# Side-chain swaps in a minibinder against a Pseudomonas lipoprotein

The target is a lipoprotein from Pseudomonas.

Target sequence: MRRLALLAVCTLMLSGCEDQLQLTVEAAKKGVASAFKDPEAVQFADFTISADGKRACGKLNAKNGYGAYVGYESFGAALQGRGAELTVTDVKLETQEWEEYTARFKPTVGDEMRGQEGIKRRLSCK

Starting binder sequence: SSEEEAKELLEELRKILKKFKKIKKSPEYSPEFEKYVRLAFEARKEYIKLRKDTPSSALGPKFQEMQELFDQLEEVQEKIAEKEKKLKQ

Predicted starting complex, target first:
């Protein structure tokens, strides 16, 4: 009786944890999408929240200035809080990171390799 | 046209990747490696511009293929850079 009741409690607790994660993921997607002119048109793939809950990462496909979908690219974002009160800041796109990097520097081969590593790190949830 | 530019960029990326795969076995830093790193960098700048300037979603699959090629280029470049780091130790 106690072991069956304990198993039932553990099962309910796992379902509750999964529901909380789903709410957090939904809020994070909404927060990231709100950085775009047409948030409802943003498509996500490989959406991940870091183990510490402070970053969202993955790939997204948003419309360009002409309203065209031009393929998925990596993104990263900072998260504060959790659940319904989650807020999202500092949304970065891979193409924006590269564009900003190249505008500031005349890269040598070594500079390009370091820039590439830095961009990948900033867009990672590891 | 955007379609013609995208096709040309795809072919250029395929050529660059092929060249990198031939170079990756050499532990030495070479002028040929530098050349193709710079060409890959310029190709990425063109890719970013094309993504902004393309008025049609029809090219989305081509841009997706380009991104996959960039991922492969980065992987090969990192392997070469890792070998260089070990040699300097």
């Amino acid at each position: 009786m106690r072991r069956l009741a304990l198993l039932a409690v553990c099962t309910l607790m796992l379902s509750g944890c999964e529901d909380q994660l789903q709410l957090t993921v939904e809020a994070a997607k909404k927060g990231v999408a709100s950085a775009f002119k047409d948030p409802e048109a943003v498509q996500f793939a490989d959406f991940t929240i870091s183990a510490d809950g402070k970053r969202a990462c993955g790939k997204l496909n948003a419309k360009n200035g002409y309203g065209a979908y031009v393929g998925y690219e990596s993104f990263g974002a900072a998260l504060q809080g959790r659940g319904a009160e989650l807020t999202v800041t500092d949304v970065k796109l891979e193409t924006q990171e590269w564009e900003e990097y190249t505008a500031r520097f005349k890269p040598t081969v070594g500079d390009e390799m370091r820039g590439q590593e830095g961009i990948k790190r900033r867009l990672s949830c590891k | 046209s955007s379609e013609e530019e995208a096709k040309e960029l795809l072919e250029e990326l395929r050529k660059i990747l092929k060249k990198f795969k031939k170079i990756k076995k050499s532990p030495e830093y070479s002028p040929e490696f530098e050349k193709y790193v710079r060409l890959a960098f310029e190709a990425r700048k063109e890719y970013i511009k094309l993504r902004k300037d393309t008025p049609s979603s029809a090219l989305g699959p081509k841009f997706q293929e380009m991104q996959e090629l960039f991922d492969q280029l980065e992987e090969v470049q990192e392997k070469i850079a890792e070998k260089e780091k070990k040699l300097k130790q």

Nothing here was measured: all structures and binding effects are computed predictions.

## The binder's second helix and its neighbors

Round 1. What is the expected effect of swapping the binder's E to F at position 34, R to W at 44, R to Y at 51 and K to H at 52?

Result: Binding is expected to fall sharply, and no reliable complex emerges. In the parent sequence, binder R44, R51 and K52 form salt bridges with target E94, E73 and E99, respectively. Removing all three positive charges probably suits this acidic surface poorly.

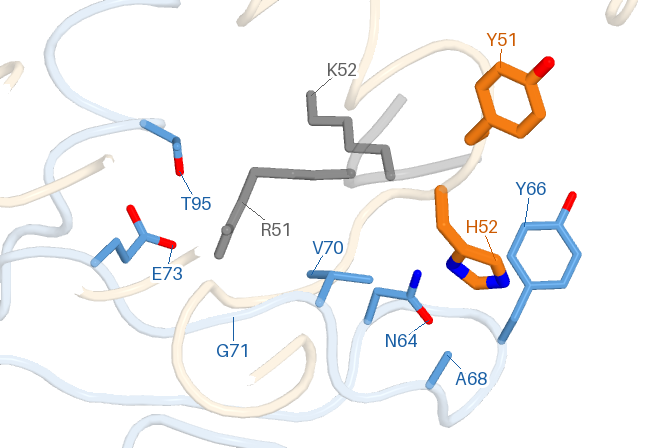
R to Y at 51 and K to H at 52, overlaid on the parent pose near target V70, E73 and T95, with old side chains gray, new ones orange and target residues blue. Each close-up shows one of several predicted models, with close polar atoms joined by dashes; the text goes by what most predictions agree on, which may be fewer bonds.

Round 2. In a phrase, what follows from R to M at position 51, K to D at 52, P to I at 55 and E to W at 78?

Result: A steep predicted decline, with no dependable placement. Binder R51 normally hydrogen-bonds to the backbone of target V70 and G71, which methionine's side chain cannot do. D52 may also repel target E99.

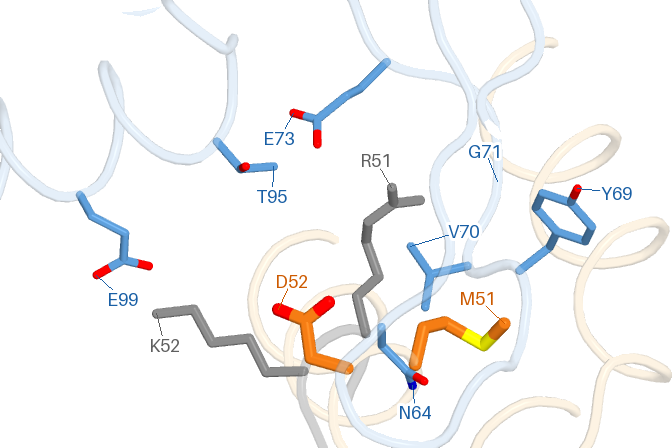
R to M at 51 and K to D at 52, with target V70, G71, E73 and E99.

Round 3. What do I to K at position 48 and F to D at 63 do to the interaction?

Result: They loosen it greatly in the model, leaving the binder's position uncertain. Binder I48 rests against target T95 and W98, and binder F63 against target V70. Burying charges at these nonpolar contacts is likely costly, though either swap could be responsible.

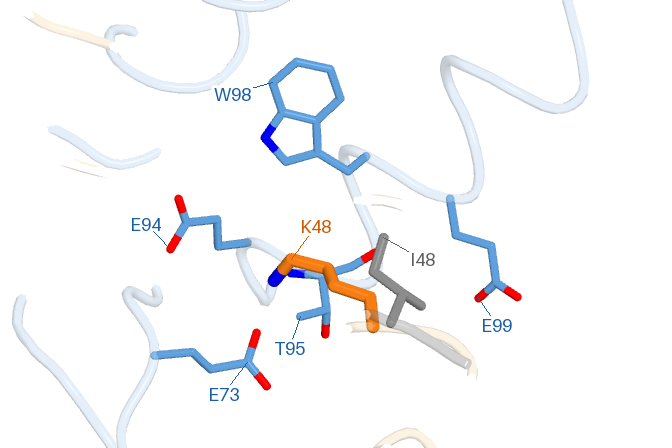
I to K at 48, overlaid on the parent pose beside target T95, W98 and E99.

Round 4. If the binder carried F to W at position 41, R to E at 44, K to R at 52 and F to V at 63, would binding strengthen?

Result: No, it is predicted to weaken severely, with no convincing complex. Binder E44 would face target E94 with like charge. Tryptophan may also crowd the site where binder F41 meets target W98, T102, P107 and E112.

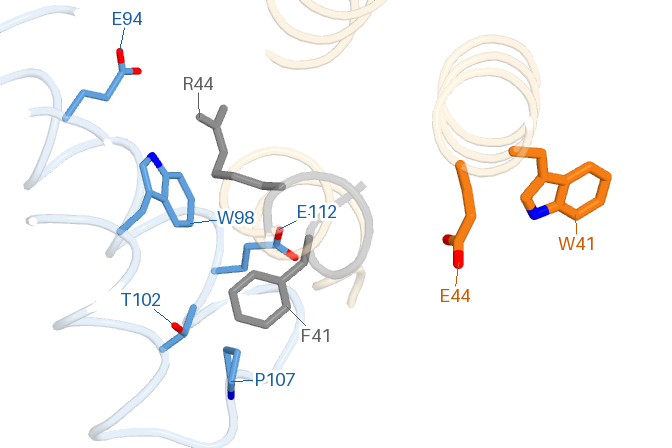
F to W at 41 and R to E at 44, overlaid on the parent pose near target E94, W98 and P107.

## The third helix and the loop before it

Round 5. How should D to V at position 53, P to M at 55, E to T at 74 and E to N at 78 affect binding?

Result: Little effect is expected, so the parent sequence stays. Binder M55 still touches target Y66, which V53 only grazes. Binder positions 74 and 78 both lose salt bridges to target K120, while 74 also escapes the like charge of target E94. These changes may offset each other.

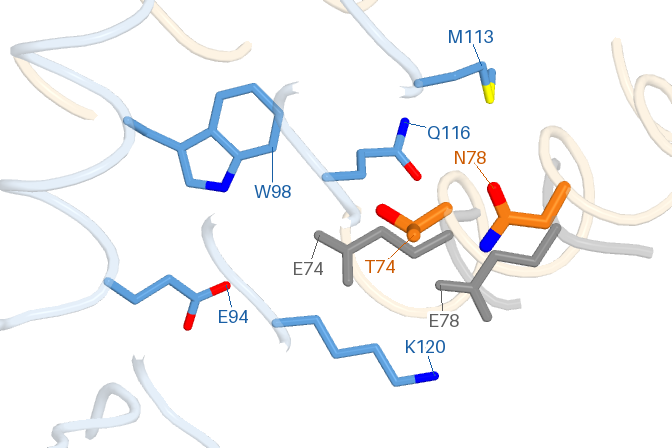
E to T at 74 and E to N at 78, with target E94, Q116 and K120.

Round 6. Briefly, what comes of R to D at position 51, F to Y at 63, and E to K at both 74 and 78?

Result: A large predicted loss, without a trustworthy binding position. Two salt bridges become potential repulsions with target K120, and binder D51 would bring negative charge toward target E73.

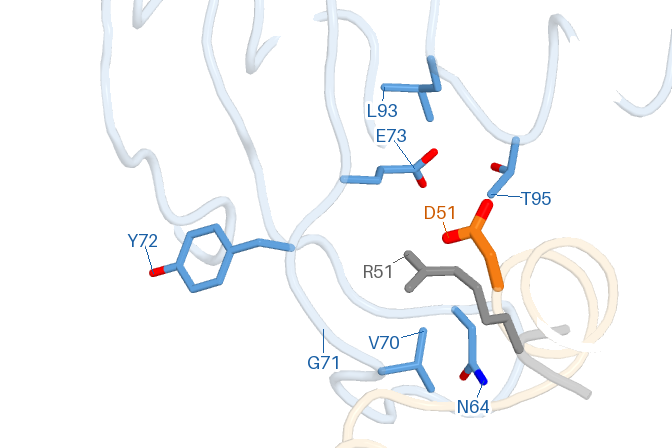
R to D at 51, overlaid on the parent pose beside target V70, G71 and E73.

Round 7. What happens to the interaction with F to Y at position 33, R to F at 51, E to D at 74 and Q to L at 77?

Result: The modelled interaction becomes far looser and has no settled geometry. A ring at binder 51 cannot reproduce arginine's polar bonds, and binder L77 cannot hydrogen-bond to target Q116 as glutamine does. Either may contribute.

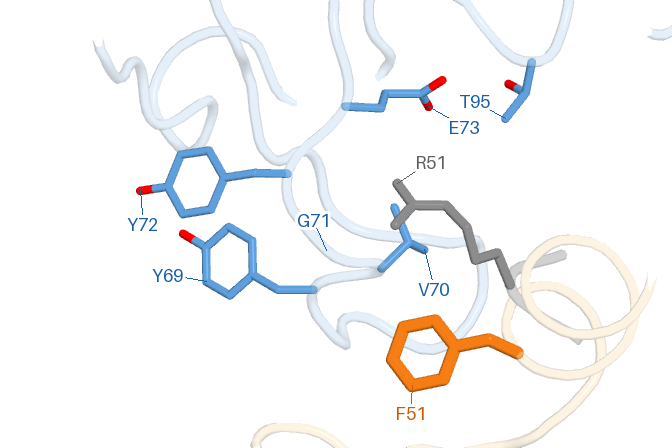
R to F at 51, with target V70, G71, E73 and T95.

Round 8. Would S to V at position 57 and Q to L at 64 make binding stronger?

Result: No, predicted binding is much weaker, and the binder cannot be reliably placed. Binder S57 and Q64 hydrogen-bond to the backbone of target Y69 and Y72, respectively. Hydrocarbon side chains probably leave those backbone groups without partners.

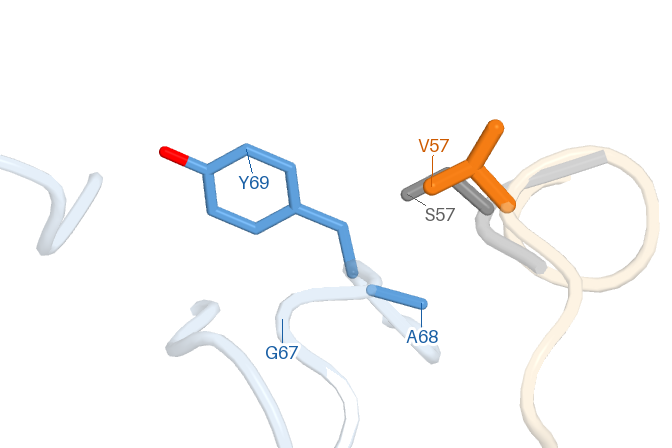
S to V at 57, with target G67, A68 and Y69.

Round 9. What effect is expected from F to T at position 41, R to I at 51, S to N at 57 and E to D at 78?

Result: Binding is expected to diminish greatly, with no credible arrangement of the pair. Threonine offers much less packing surface than binder F41, and isoleucine lacks the reach and charge of binder R51. The individual costs cannot be separated.

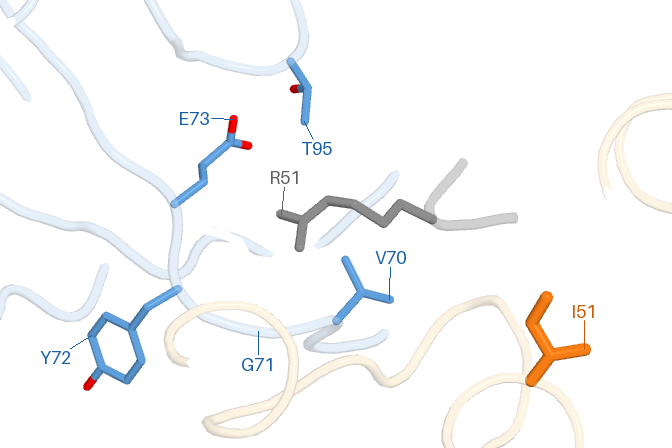
R to I at 51, overlaid on the parent pose near target V70, G71 and E73.

Round 10. What change follows D to I at position 71 and A to G at 81?

Result: Negligible, by prediction, and neither swap is kept. Binder I71 removes a like charge near target E94 but finds no lasting contact. Binder G81, like alanine, only brushes target M113. Elsewhere, binder F41 loses contact with target W98.

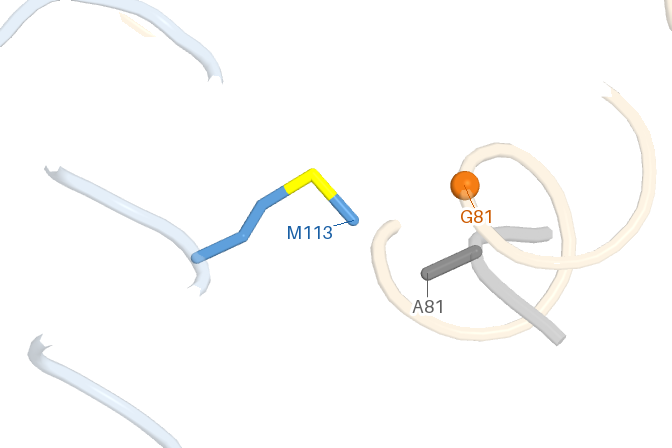
A to G at 81, beside target M113.

## Along the second helix and its flanking loops

Round 11. What do Y to R at position 29 and R to N at 51 do to the interaction?

Result: They are predicted to loosen it drastically, leaving no well-defined complex. Binder Y29 has no persistent target contact, so suspicion falls mainly on position 51. Asparagine is polar, but uncharged and probably too short to replace arginine.

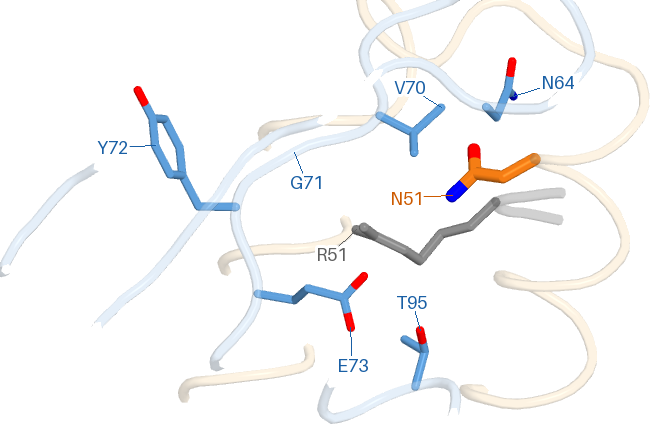
R to N at 51, overlaid on the parent pose near target V70, G71 and E73.

Round 12. With Y to F at position 29 and F to Y at 41, would the binder hold more tightly?

Result: No, predicted binding stays about level, and the parent sequence is retained. Binder F29 gains contact with target V109, while binder Y41 keeps only target T102 from phenylalanine's partners. Binder E74 also loses its bridge to target K120, so any gain may be cancelled.

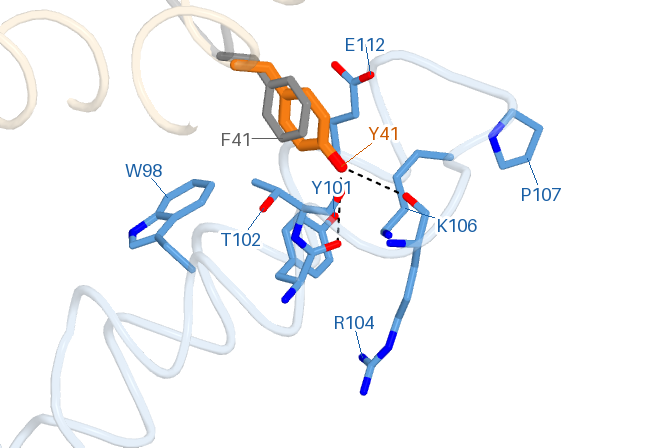
F to Y at 41, with target W98, T102, P107 and E112.

Round 13. What is the expected effect of F to H at position 41 and P to K at 55?

Result: They are expected to enhance binding, and both enter the parent sequence. Binder H41 gives up target W98 but packs against Y101, T102, P107 and E112, also hydrogen-bonding to E112. A compact polar ring plausibly suits this partly charged site. Binder K55 touches target Y66 as proline did, and binder A81 now packs against target M113. Neither swap is tested alone.

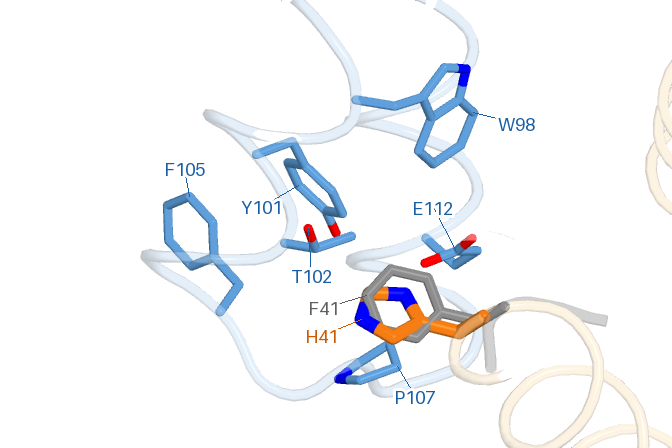
F to H at 41, with target Y101, T102, P107 and E112.

## The third helix and nearby contacts

Round 14. What follows from K to M at position 45, Q to D at 64, Q to R at 67 and E to R at 78?

Result: Improvement, as predicted, and all four swaps are carried forward. At binder 67, a hydrogen bond to target E94 becomes a salt bridge, joined by a hydrogen bond to target S74. This may outweigh the like charge of neighboring target K59, though the swap is not isolated. Binder D64 keeps the bond to the backbone of target Y72.

There are losses too. Binder M45 only skims target T102, R78 gives up glutamate's bonds to target Q116 and K120, and H41 no longer packs against target Y101 or E112.

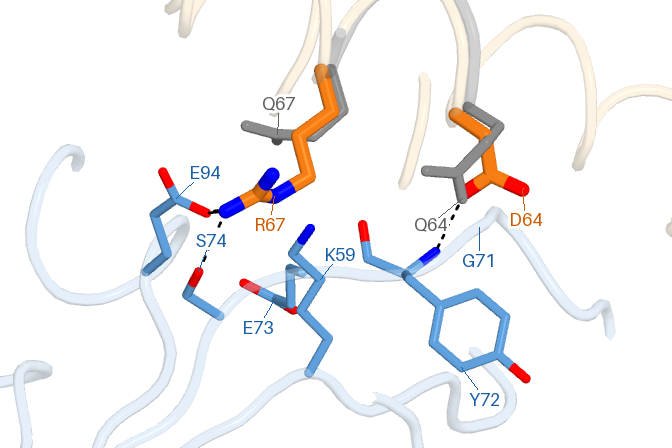
Q to R at 67 and Q to D at 64, with target K59, Y72, S74 and E94.

Round 15. How does the interaction respond to S to D at position 57, G to A at 60, F to M at 63 and R to H at 67?

Result: It holds in the model, and the parent sequence stands. Binder D57 preserves the bond to the backbone of target Y69, while A60 and M63 pack against target V70. Binder H67 trades the salt bridge with target E94 for a hydrogen bond, suggesting that arginine is not essential here.

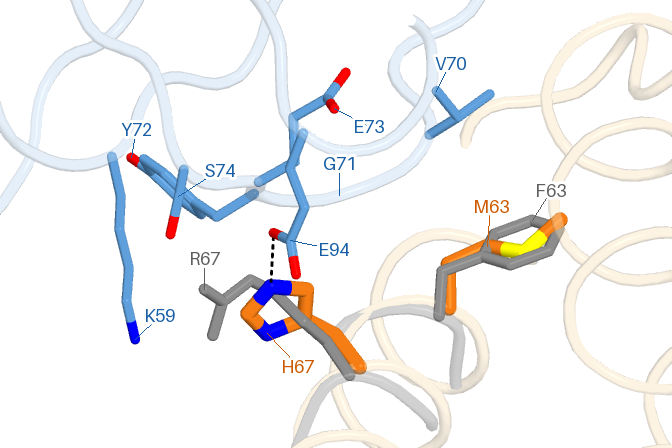
R to H at 67 and F to M at 63, with target V70, E73 and E94.

Round 16. If the binder carried R to Q at position 38 and A to F at 81, would binding improve?

Result: No, it is predicted to stay much the same, so neither is adopted. Binder Q38 adds a hydrogen bond to the backbone of target P107, and F81 reaches target V109 as well as M113. The contacts do not explain the lack of benefit.

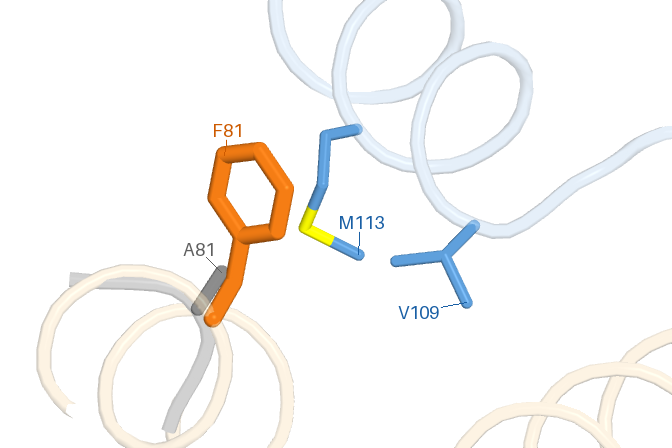
A to F at 81, with target V109 and M113.

Round 17. What should G to A at position 60 and L to Q at 87 do to binding?

Result: No appreciable effect is expected, and the parent sequence remains. The methyl group of binder A60 rests on target V70, which glycine scarcely reaches, but apparently adds little. Binder 87 has no lasting target contact either way.

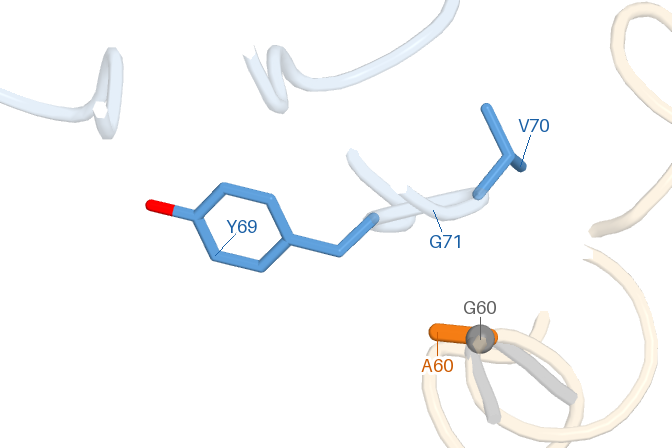
G to A at 60, with target Y69, V70 and G71.

Round 18. What results from V to F at position 37, R to K at 51, K to Y at 55 and D to E at 64?

Result: Decline, by prediction, although the complex keeps a defined shape. Binder F37 adds contact with target M113, and Y55 and E64 retain their target partners. Binder K51 keeps the salt bridge to target E73 but loses the bonds to the V70 and G71 backbone and the packing on T95. Charge alone seems insufficient, though the other swaps may contribute.

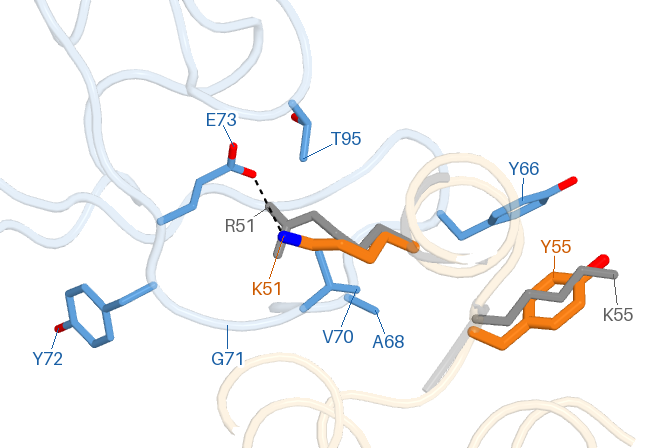
R to K at 51 and K to Y at 55, with target Y66, V70, G71 and E73.

## What the target wants from a binder

The best design combines the swaps from rounds 13 and 14, and is predicted to bind better than the start, with a confidently modelled interface.

Final binder sequence: SSEEEAKELLEELRKILKKFKKIKKSPEYSPEFEKYVRLAHEARMEYIKLRKDTKSSALGPKFDEMRELFDQLEEVQRKIAEKEKKLKQ

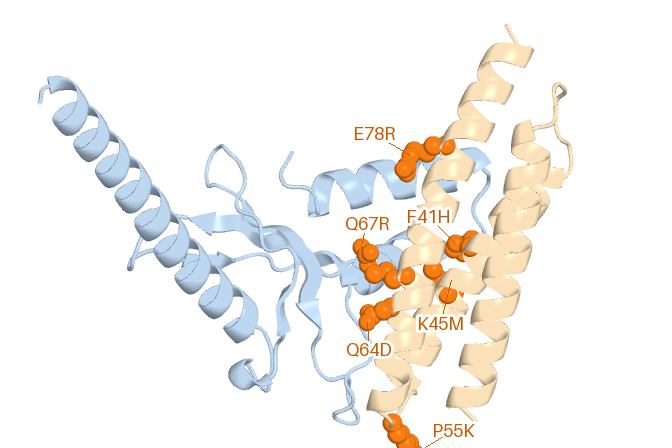
The final complex, with the target pale blue, the binder pale orange and side chains that differ from the start as orange spheres.

The predictions most consistently favor arginine at binder 51, which combines a salt bridge to target E73 with hydrogen bonds to the target backbone. Every variant replacing it fares worse, although each carries other swaps.

They also favor hydrogen-bonding side chains at binder 57 (S or D) and 64 (Q or D), facing the backbone of target Y69 and Y72. Nonpolar packing suits binder 48 (I), against target T95, and 63 (F or M), against target V70, with F33 and V37 covering target V109. The best design has a small polar ring, H41, by target T102 and P107, and positive charges at 44, 52 and 67 near target E94 and E99.

The predictions argue against charges at binder 48 and 63, hydrocarbon side chains at 57 and 64 together, and acids facing the target's glutamates. Extra contacts at binder 38, 60 and 81 bring no clear computed gain, and the salt bridges to target K120 appear dispensable.